# Interface mutations in a minibinder against an Arthrobacter DUF6318 protein

A proline in a surface loop marks one side of the site on the target, a DUF6318 domain-containing protein from Arthrobacter. Beside this loop lie strands that mix glutamines with aliphatic side chains. The binder is a 64-residue minibinder that meets the site with two helices.

Target sequence: MTSRTSFSGPWRPFAAALISISLMSVTACSGGETPPPGPPSSGSQSPPVESTPSASSTPSAIYKPADASGKAQNVPIPELPEAAKAKTKEGLEAFARYWYSLLNYAYETGDLSSIKSLSSPACALCGKVFPGIQKWNGQGRWIVGGTVAVHAVQSTFVKTPNGDFQVAIQSQQEAGSLENADGTDAQKISESAMLGDLMVARYEQGRWAVQNVDRLGS

Starting binder: QEIKILELLLKKTKKIYKEAKKAYKEKKKSGASDEEIEDAKEVVDYNKEIIKVTIKDIKELKNQ

Backbone model:
């Protein structure tokens, strides 16, 4: 029923978006689950936070996962699946899986640029999780493991009053560790409970983008 | 797993639906603009449809 949301630039909310935000706040207001902790910690040195997609050059850049001795190397950037480009239930579900693959890329590399480009600044889960990812990948720190496994994705594909669509996700964060530049294990993270998330996504100009992700329950 | 996540969605959506009906009634009573009243009704109708579809999807999954 809203006639037109005028995003003259990405992520610019309007009065019509305020109505949609009110709907989404109702889903969040009943004490949803907190995101996994991202404890604050300051490292010793300040390495550049610059995310350069510098290919290491020659034809055999080999992915090496993070471990106690170092950060992951040559992490492949997830690519948007063809199916995720469609404005369909299946396309939205594929997009949701892709978004979580970008979240896992951010955990492994500290590079939030791809996932932020597809996510509203008002996204609740993003606001709780992204700062922790950035902190634990800065100043000689990195994350080992902690992969968010997606166990189920299901959309009703019913359009919200703002023209958006919902998709429910069941996920579980695997065990991992937060590492320091000195190579000692700074903190262990246990595997999480099975978690429920609700994503709200908008389709504009041939692509999906996340308006919100919030905890549905467990 | 799909049934569990849909049951969580159903529970949450039923709560939102109840709150949306209350908000709609308040806007009609308070003399809100026609646009505000219609927007509130769209929220009610949307959540009612989510409940209907979610129940249907759960039934279909149980019959597999």
């Amino acid at each position: 029923m809203t006639s037109r949301t005028s995003f003259s630039g990405p992520w610019r909310p309007f009065a019509a978006a305020l109505i949609s935000i009110s709907l989404m706040s109702v889903t969040a207001c009943s004490g949803g689950e907190t995101p996994p902790p991202g404890p604050p910690s300051s490292g010793s040195q300040s390495p550049p936070v610059e995310s350069t997609p510098s290919a290491s050059s020659t034809p055999s850049a080999i992915y090496k996962p993070a471990d106690a001795s170092g950060k992951a190397q040559n992490v492949p950037i997830p690519e948007l699946p063809e199916a995720a480009k469609a404005k369909t239930k299946e396309g939205l579900e594929a997009f949701a899986r892709y978004w979580y693959s970008l979240l896992n890329y951010a955990y492994e590399t500290g590079d939030l640029s791809s996932i932020k480009s597809l996510s509203s600044p008002a996204c609740a889960l993003c606001g709780k999780v992204f700062p922790g990812i950035q902190k634990w990948n800065g100043q000689g720190r990195w994350i080992v493991g902690g992969t968010v496994a997606v166990h189920a994705v299901q959309s009703t594909f019913v359009k919200t009053p703002n023209g958006d669509f919902q998709v429910a996700i069941q996920s579980q964060q695997e065990a991992g560790s937060l590492e320091n530049a000195d190579g000692t294990d700074a903190q262990k993270i246990s595997e999480s409970a099975m978690l429920g998330d609700l994503m709200v996504a908008r389709y504009e100009q041939g692509r999906w983008a996340v308006q919100n992700v919030d905890r549905l329950g467990s | 797993q799909e049934i569990k996540i849909l049951e969580l969605l159903l529970k949450k959506t039923k709560k939102i639906y109840k709150e949306a009906k209350k908000a709609y009634k308040e806007k009609k009573k308070s003399g809100a603009s026609d646009e505000e009243i219609e927007d509130a009704k769209e929220v009610v109708d949307y959540n009612k449809e989510i409940i209907k579809v979610t129940i249907k999807d759960i039934k279909e999954l149980k019959n597999q």

In the starting design, binder helix 1 lays Ile5, Leu6, Leu8, Leu9 and Lys12 across the target's strands. Helix 2 follows the target loop, with Glu42 at Pro161, Tyr46 along Val158 to Pro161, and Glu49, Ile50 and Val53 around Val158. All structures and outcomes here come from computation, and none from experiment. Each variant is made from and compared with the template, the best design up to that point.

## The target loop and the binder's N-terminus

Mutating binder Tyr46 to Ser sends computed binding sharply down. The tyrosine lies against target Val158, Lys159, Thr160 and Pro161 and forms a hydrogen bond to Gln166. With serine, the binder cannot be placed reliably on the target. Serine keeps a hydroxyl, but is probably too short either to cover the loop or to reach the glutamine.

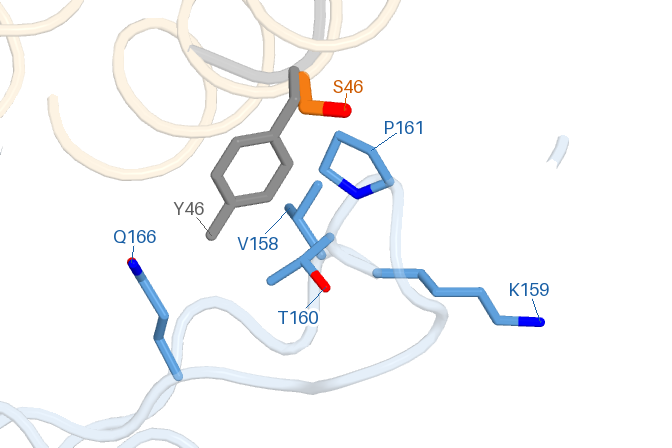
Binder Tyr46 to Ser, overlaid on the template's pose, with the old side chain gray, the new one orange, and target Val158 to Pro161 and Gln166 blue. Throughout, dashed lines are the polar contacts of just the one model drawn; only those that persist from model to model count as bonds in the text.

With binder Gln1 changed to Asn, computed binding goes up. Just ahead of helix 1, the glutamine rests against target His151, whereas the asparagine makes a backbone hydrogen bond to Gln170. An amide shorter by one methylene may let the chain end settle closer to the strand. This variant becomes the template.

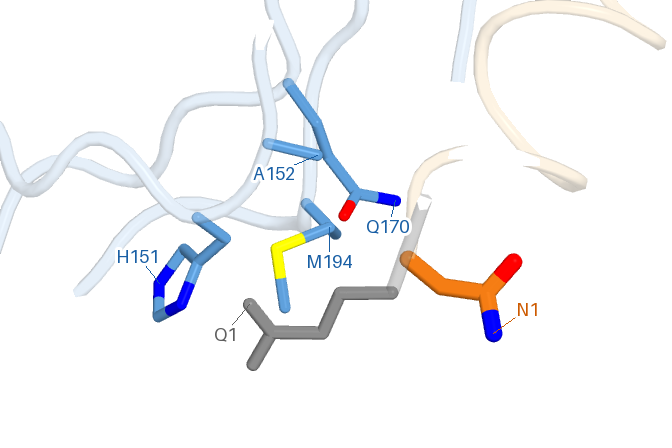
Binder Gln1 to Asn, with target His151, Ala152, Gln170 and Met194.

Ile50 to Glu, in binder helix 2, lowers computed binding steeply. The isoleucine makes a nonpolar contact with target Val158, and the variant yields no dependable model of the complex. On this template, a carboxylate may be unable to make up for the water it must shed beside the valine.

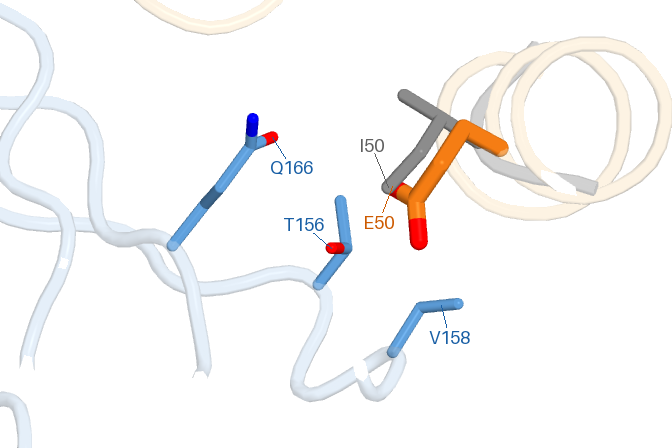
Binder Ile50 to Glu, overlaid on the template's pose beside target Thr156, Val158 and Gln166.

When binder Leu6 to Asn is paired with Tyr46 to Val, computed binding falls far below the template's. Leu6 normally lies against target Gln154 and Tyr46 along the loop, but the variant's placement is uncertain. Valine has neither the ring nor the hydroxyl, so the drop fits the serine result, although Asn6 may contribute too.

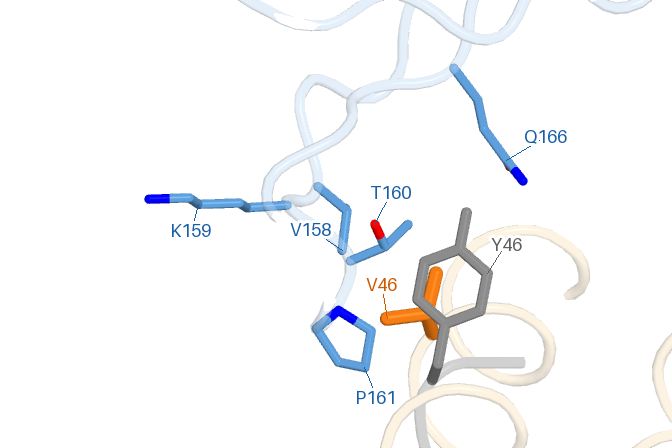
Binder Tyr46 to Val, with target Val158 to Pro161 and Gln166.

## Helix 2 and the margins of the site

Binder Glu36 to Leu, Asp39 to Tyr and Leu61 to Ser together bring computed binding down. None of these helix 2 positions touches the target consistently in the template, and afterwards only Tyr39 does, at Pro161. The binder moves, so that its Ile50 reaches target Thr156 while its Val53 leaves Val158. An added aromatic contact need not improve the interface as a whole.

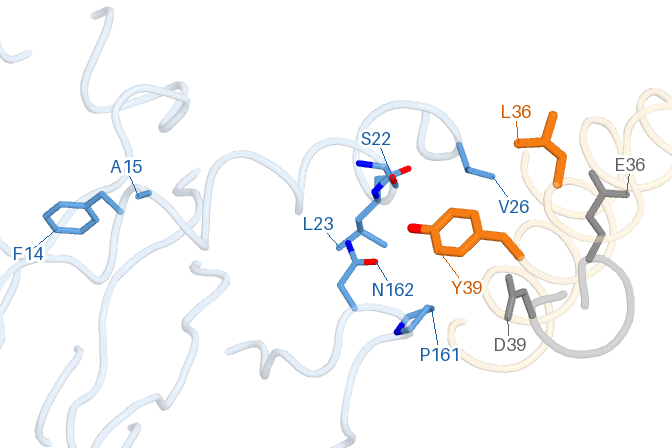
Binder Asp39 to Tyr and Glu36 to Leu, with target residues including Phe14, Leu23, Pro161 and Asn162.

Combining binder Glu2 to Asp, Asp39 to Glu and Ile50 to Glu gives a large fall in computed binding. In the template, Glu2 sits against target Gln154 and Ile50 against Val158, while Asp39 has no regular partner. The variant's contacts cannot be assigned with confidence. Glu50 alone causes a comparable fall on this template, so little can be inferred about the other two mutations.

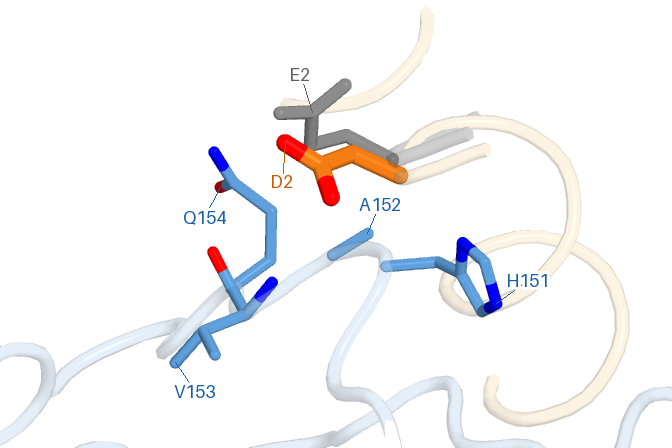
Binder Glu2 to Asp, overlaid on the template's pose beside target His151 to Gln154.

A variant carrying binder Glu2 to Ser, Val43 to Tyr and Asp57 to Ser raises computed binding. Ser2 stays against target Gln154 and adds a hydrogen bond to it. Tyr43 reaches target Trp11, where valine had no lasting contact, and Ser57 gives up a marginal approach to Ser155 and Thr156. As the binder resettles, its Ile50 gains target Thr156, and its Tyr46 loses packing against Gln166 but retains that hydrogen bond. The new hydrogen bond and the aromatic pairing are both plausible causes, though neither is isolated. All three mutations pass into the template.

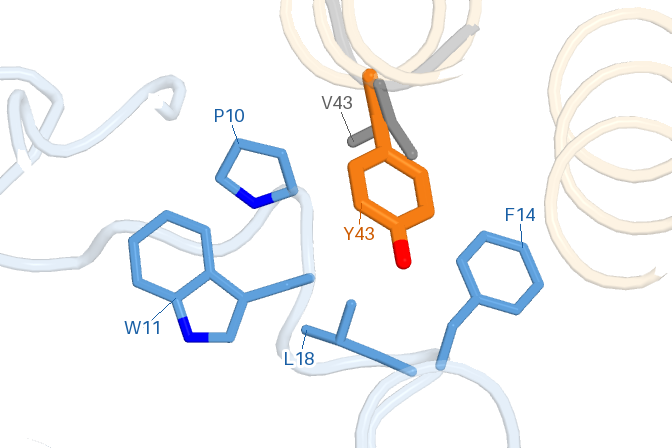
Binder Val43 to Tyr, with the previous binder overlaid on the new pose near target Pro10, Trp11, Phe14 and Leu18.

For binder Glu35 to Ile with Tyr46 to Phe, computed binding goes down by a wide margin. Position 35 loses only a faint contact with target Phe7. Phe46 still covers the loop and touches target Gln166, but cannot hydrogen-bond to it. The binder shifts, separating its Ile5, Leu9 and Tyr43 from target Gln154, Leu216 and Trp11, respectively. The tyrosine hydroxyl may help hold both helices in register, though an effect of Ile35 is not excluded.

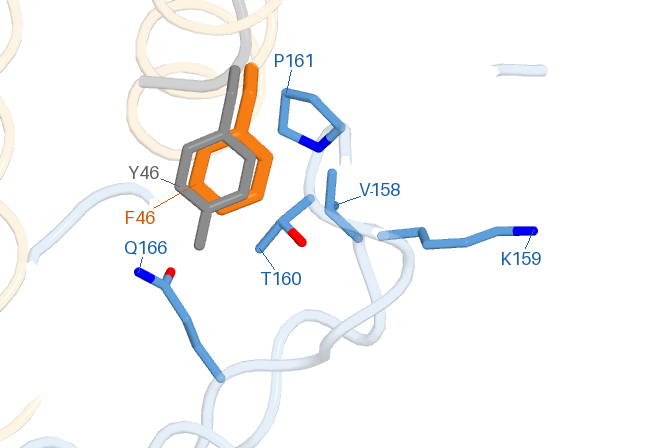
Binder Tyr46 to Phe, with target Val158 to Pro161 and Gln166.

## The face of helix 1 and binder position 43

Binder Leu6 to Tyr and Lys12 to Trp jointly drive computed binding far down. The original residues lie against target Gln154 and Leu216, respectively, and no trustworthy arrangement emerges for the variant. Two bulky rings may fit poorly where flexible side chains meet the strands, but either could be responsible.

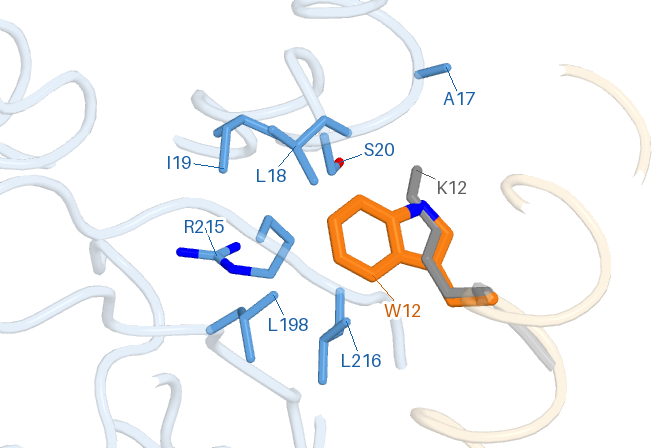
Binder Lys12 to Trp, overlaid on the template's pose near target residues including Leu198, Arg215 and Leu216.

With binder Lys4 to Tyr, Asp39 to Glu and Tyr43 to Phe, computed binding is essentially unchanged. Tyr4 makes fuller contact with target Gln170 than lysine does, position 39 trades a glancing contact with Phe7 for one with Ser8, and binder Ile5 gains target Leu216. Phe43 remains on target Trp11, suggesting that this contact needs no hydroxyl. The template is kept.

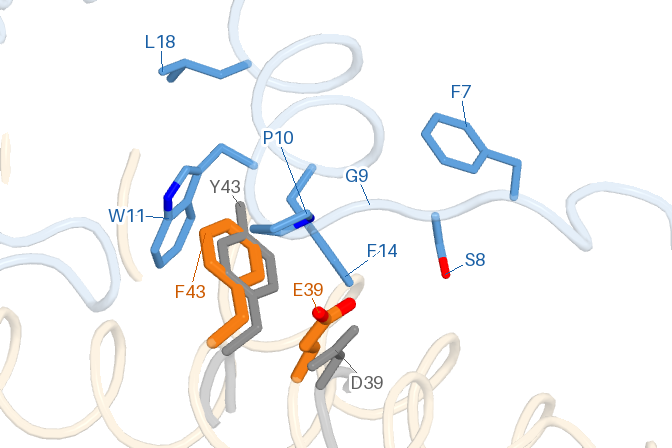
Binder Tyr43 to Phe and Asp39 to Glu, with target Phe7 to Trp11, Phe14 and Leu18.

Mutating binder Leu8 to Thr, Ala23 to Ile and Tyr43 to Leu cuts computed binding heavily. In the template, Leu8 meets target Ser218 and Tyr43 meets Trp11, while Ala23 has no stable partner. The new complex is too uncertain to interpret. Loss of the ring could matter, as could placing two beta-branched residues in helix 1, since both favor helices less than those they replace.

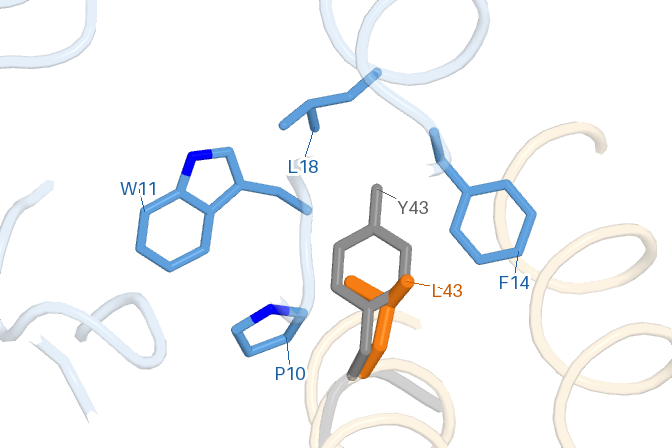
Binder Tyr43 to Leu, overlaid on the template's pose beside target Pro10, Trp11, Phe14 and Leu18.

Binder Leu8 to Phe plus Tyr43 to Arg takes computed binding steeply down. The same contacts with target Ser218 and Trp11 are at stake, and again the binder finds no well-defined position. Both variants remove the ring at position 43, but both also alter Leu8, so the two effects cannot be separated.

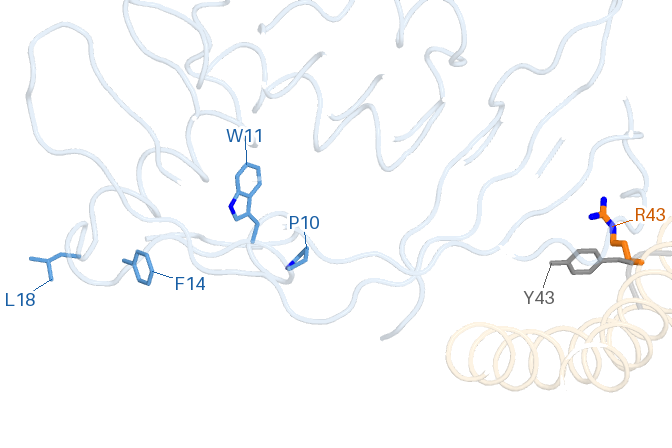
Binder Tyr43 to Arg, with target Pro10, Trp11, Phe14 and Leu18.

## Around target Gln170 and Gln166

Changing binder Asn1 to Glu causes a large drop in computed binding. The backbone hydrogen bond to target Gln170 disappears, and the glutamate only grazes His151, Ala152 and Gln170. The binder also moves, parting its Tyr43 from target Trp11. Glutamine and glutamate both fare worse than asparagine here, which suggests that length matters, perhaps with a further cost for charge.

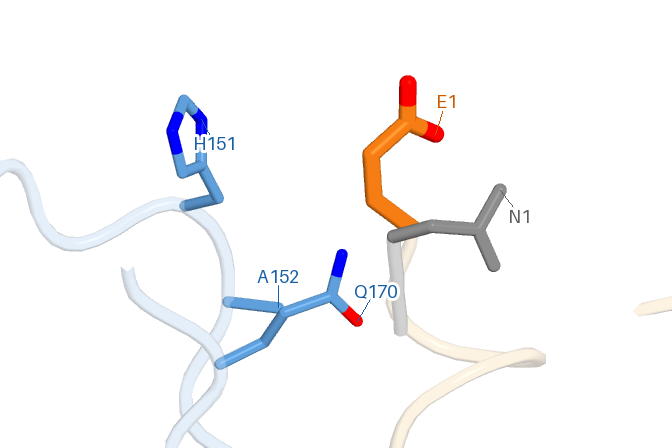
Binder Asn1 to Glu, with target His151, Ala152 and Gln170.

When binder Ile16 to Asp accompanies Ile50 to Glu, computed binding goes up. Neither residue at position 16 contacts the target consistently. Glu50 preserves the isoleucine's contacts with target Thr156 and Val158 and adds hydrogen bonds to Thr156 and Gln166, while a shift brings binder Lys12 onto target Leu198. Both mutations enter the template.

The same glutamate is strongly unfavorable in earlier variants, so its value depends on context. The intervening mutations at positions 2, 43 and 57, or Asp16 itself, may allow a pose in which the carboxylate finds polar partners.

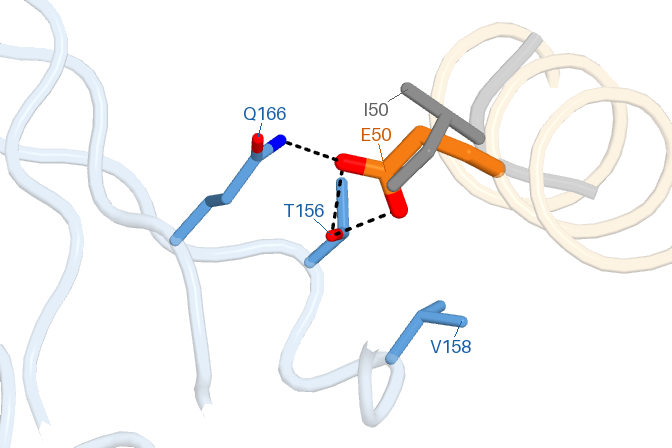
Binder Ile50 to Glu, with target Thr156, Val158 and Gln166.

Binder Leu9 to Gln with Glu42 to Arg leaves computed binding about level. Gln9 keeps the contact with target Leu198 and forms a hydrogen bond to Gln166, while binder Glu50 loses its own bond to that residue. Arg42 only brushes target Pro161, against which the glutamate rests. One hydrogen bond seems to substitute for another, and the mutations are not carried forward.

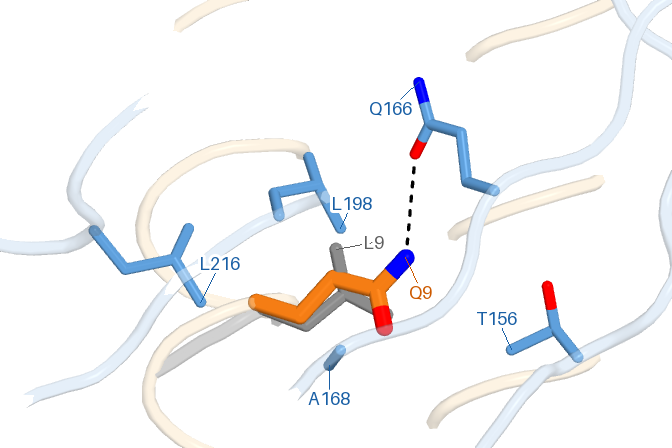
Binder Leu9 to Gln, with target Thr156, Gln166, Ala168, Leu198 and Leu216.

After binder Glu50 to Lys and Val53 to Ile, computed binding goes down sharply. Lys50 hydrogen-bonds to target Gln166, but loses the bond to Thr156 and the packing against Thr156 and Val158. Ile53 keeps the valine's partners. In the altered pose, binder Leu9 leaves target Leu198 and binder Glu49 leaves Val158. The longer, oppositely charged lysine is the likelier cause, although the extra bulk of Ile53 may play a part.

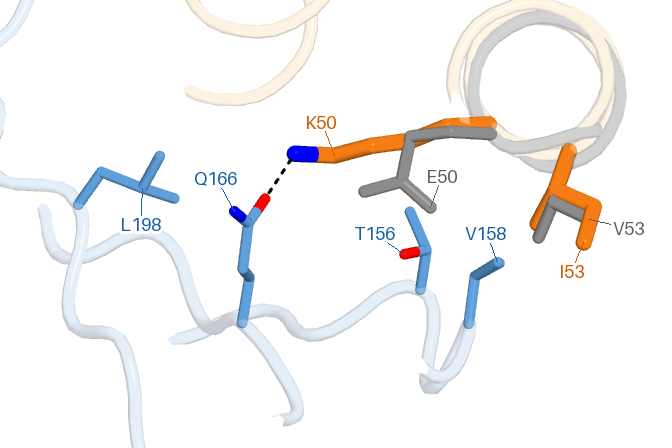
Binder Glu50 to Lys and Val53 to Ile, with target Thr156, Val158, Gln166 and Leu198.

## The interface as a whole

The best design is the variant that adds Asp16 and Glu50 to Asn1, Ser2, Tyr43 and Ser57. Its computed binding is far above that of the start, and its interface is predicted with confidence.

Final binder: NSIKILELLLKKTKKDYKEAKKAYKEKKKSGASDEEIEDAKEYVDYNKEEIKVTIKSIKELKNQ

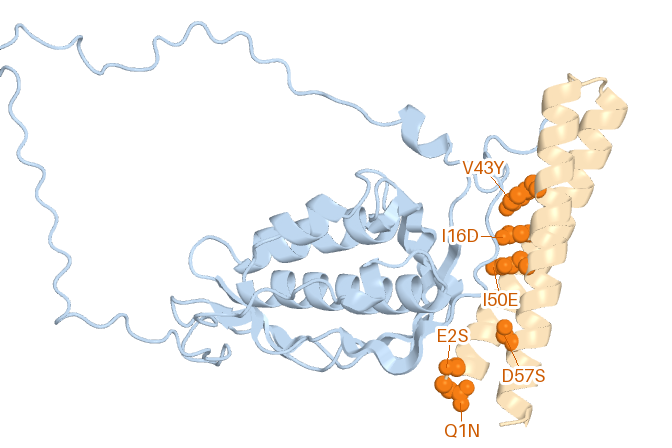
The final complex, with the target pale blue, the binder pale orange, and side chains that differ from the start as orange spheres.

The predictions favor a binder that covers the target loop while hydrogen-bonding to the polar residues beside it. Binder position 46 is best served by tyrosine, whose ring spans target Val158 to Pro161 and whose hydroxyl can reach Gln166. At position 50, glutamate is favored where the pose lets it pack against target Val158 and bond to Thr156 and Gln166; on the earlier template, isoleucine does far better. Binder Glu42, Glu49 and Val53 complete this face.

Along the strands, the predictions favor short polar residues at the binder's N-terminus, with Asn1 at target Gln170 and Ser2 at Gln154. These are followed by the largely aliphatic surface of binder Ile5, Leu6, Leu8, Leu9 and Lys12, though glutamine appears tolerated at position 9. Tyrosine or phenylalanine at position 43 is a more tentative preference, because its contact with target Trp11 is not among those of the final interface.

The models disfavor shrinking binder Tyr46 and placing glutamate at position 1. Combined mutations also argue, less directly, against removing the Tyr46 hydroxyl, putting lysine at position 50, replacing Leu8, or adding bulky aromatics at positions 6 and 12.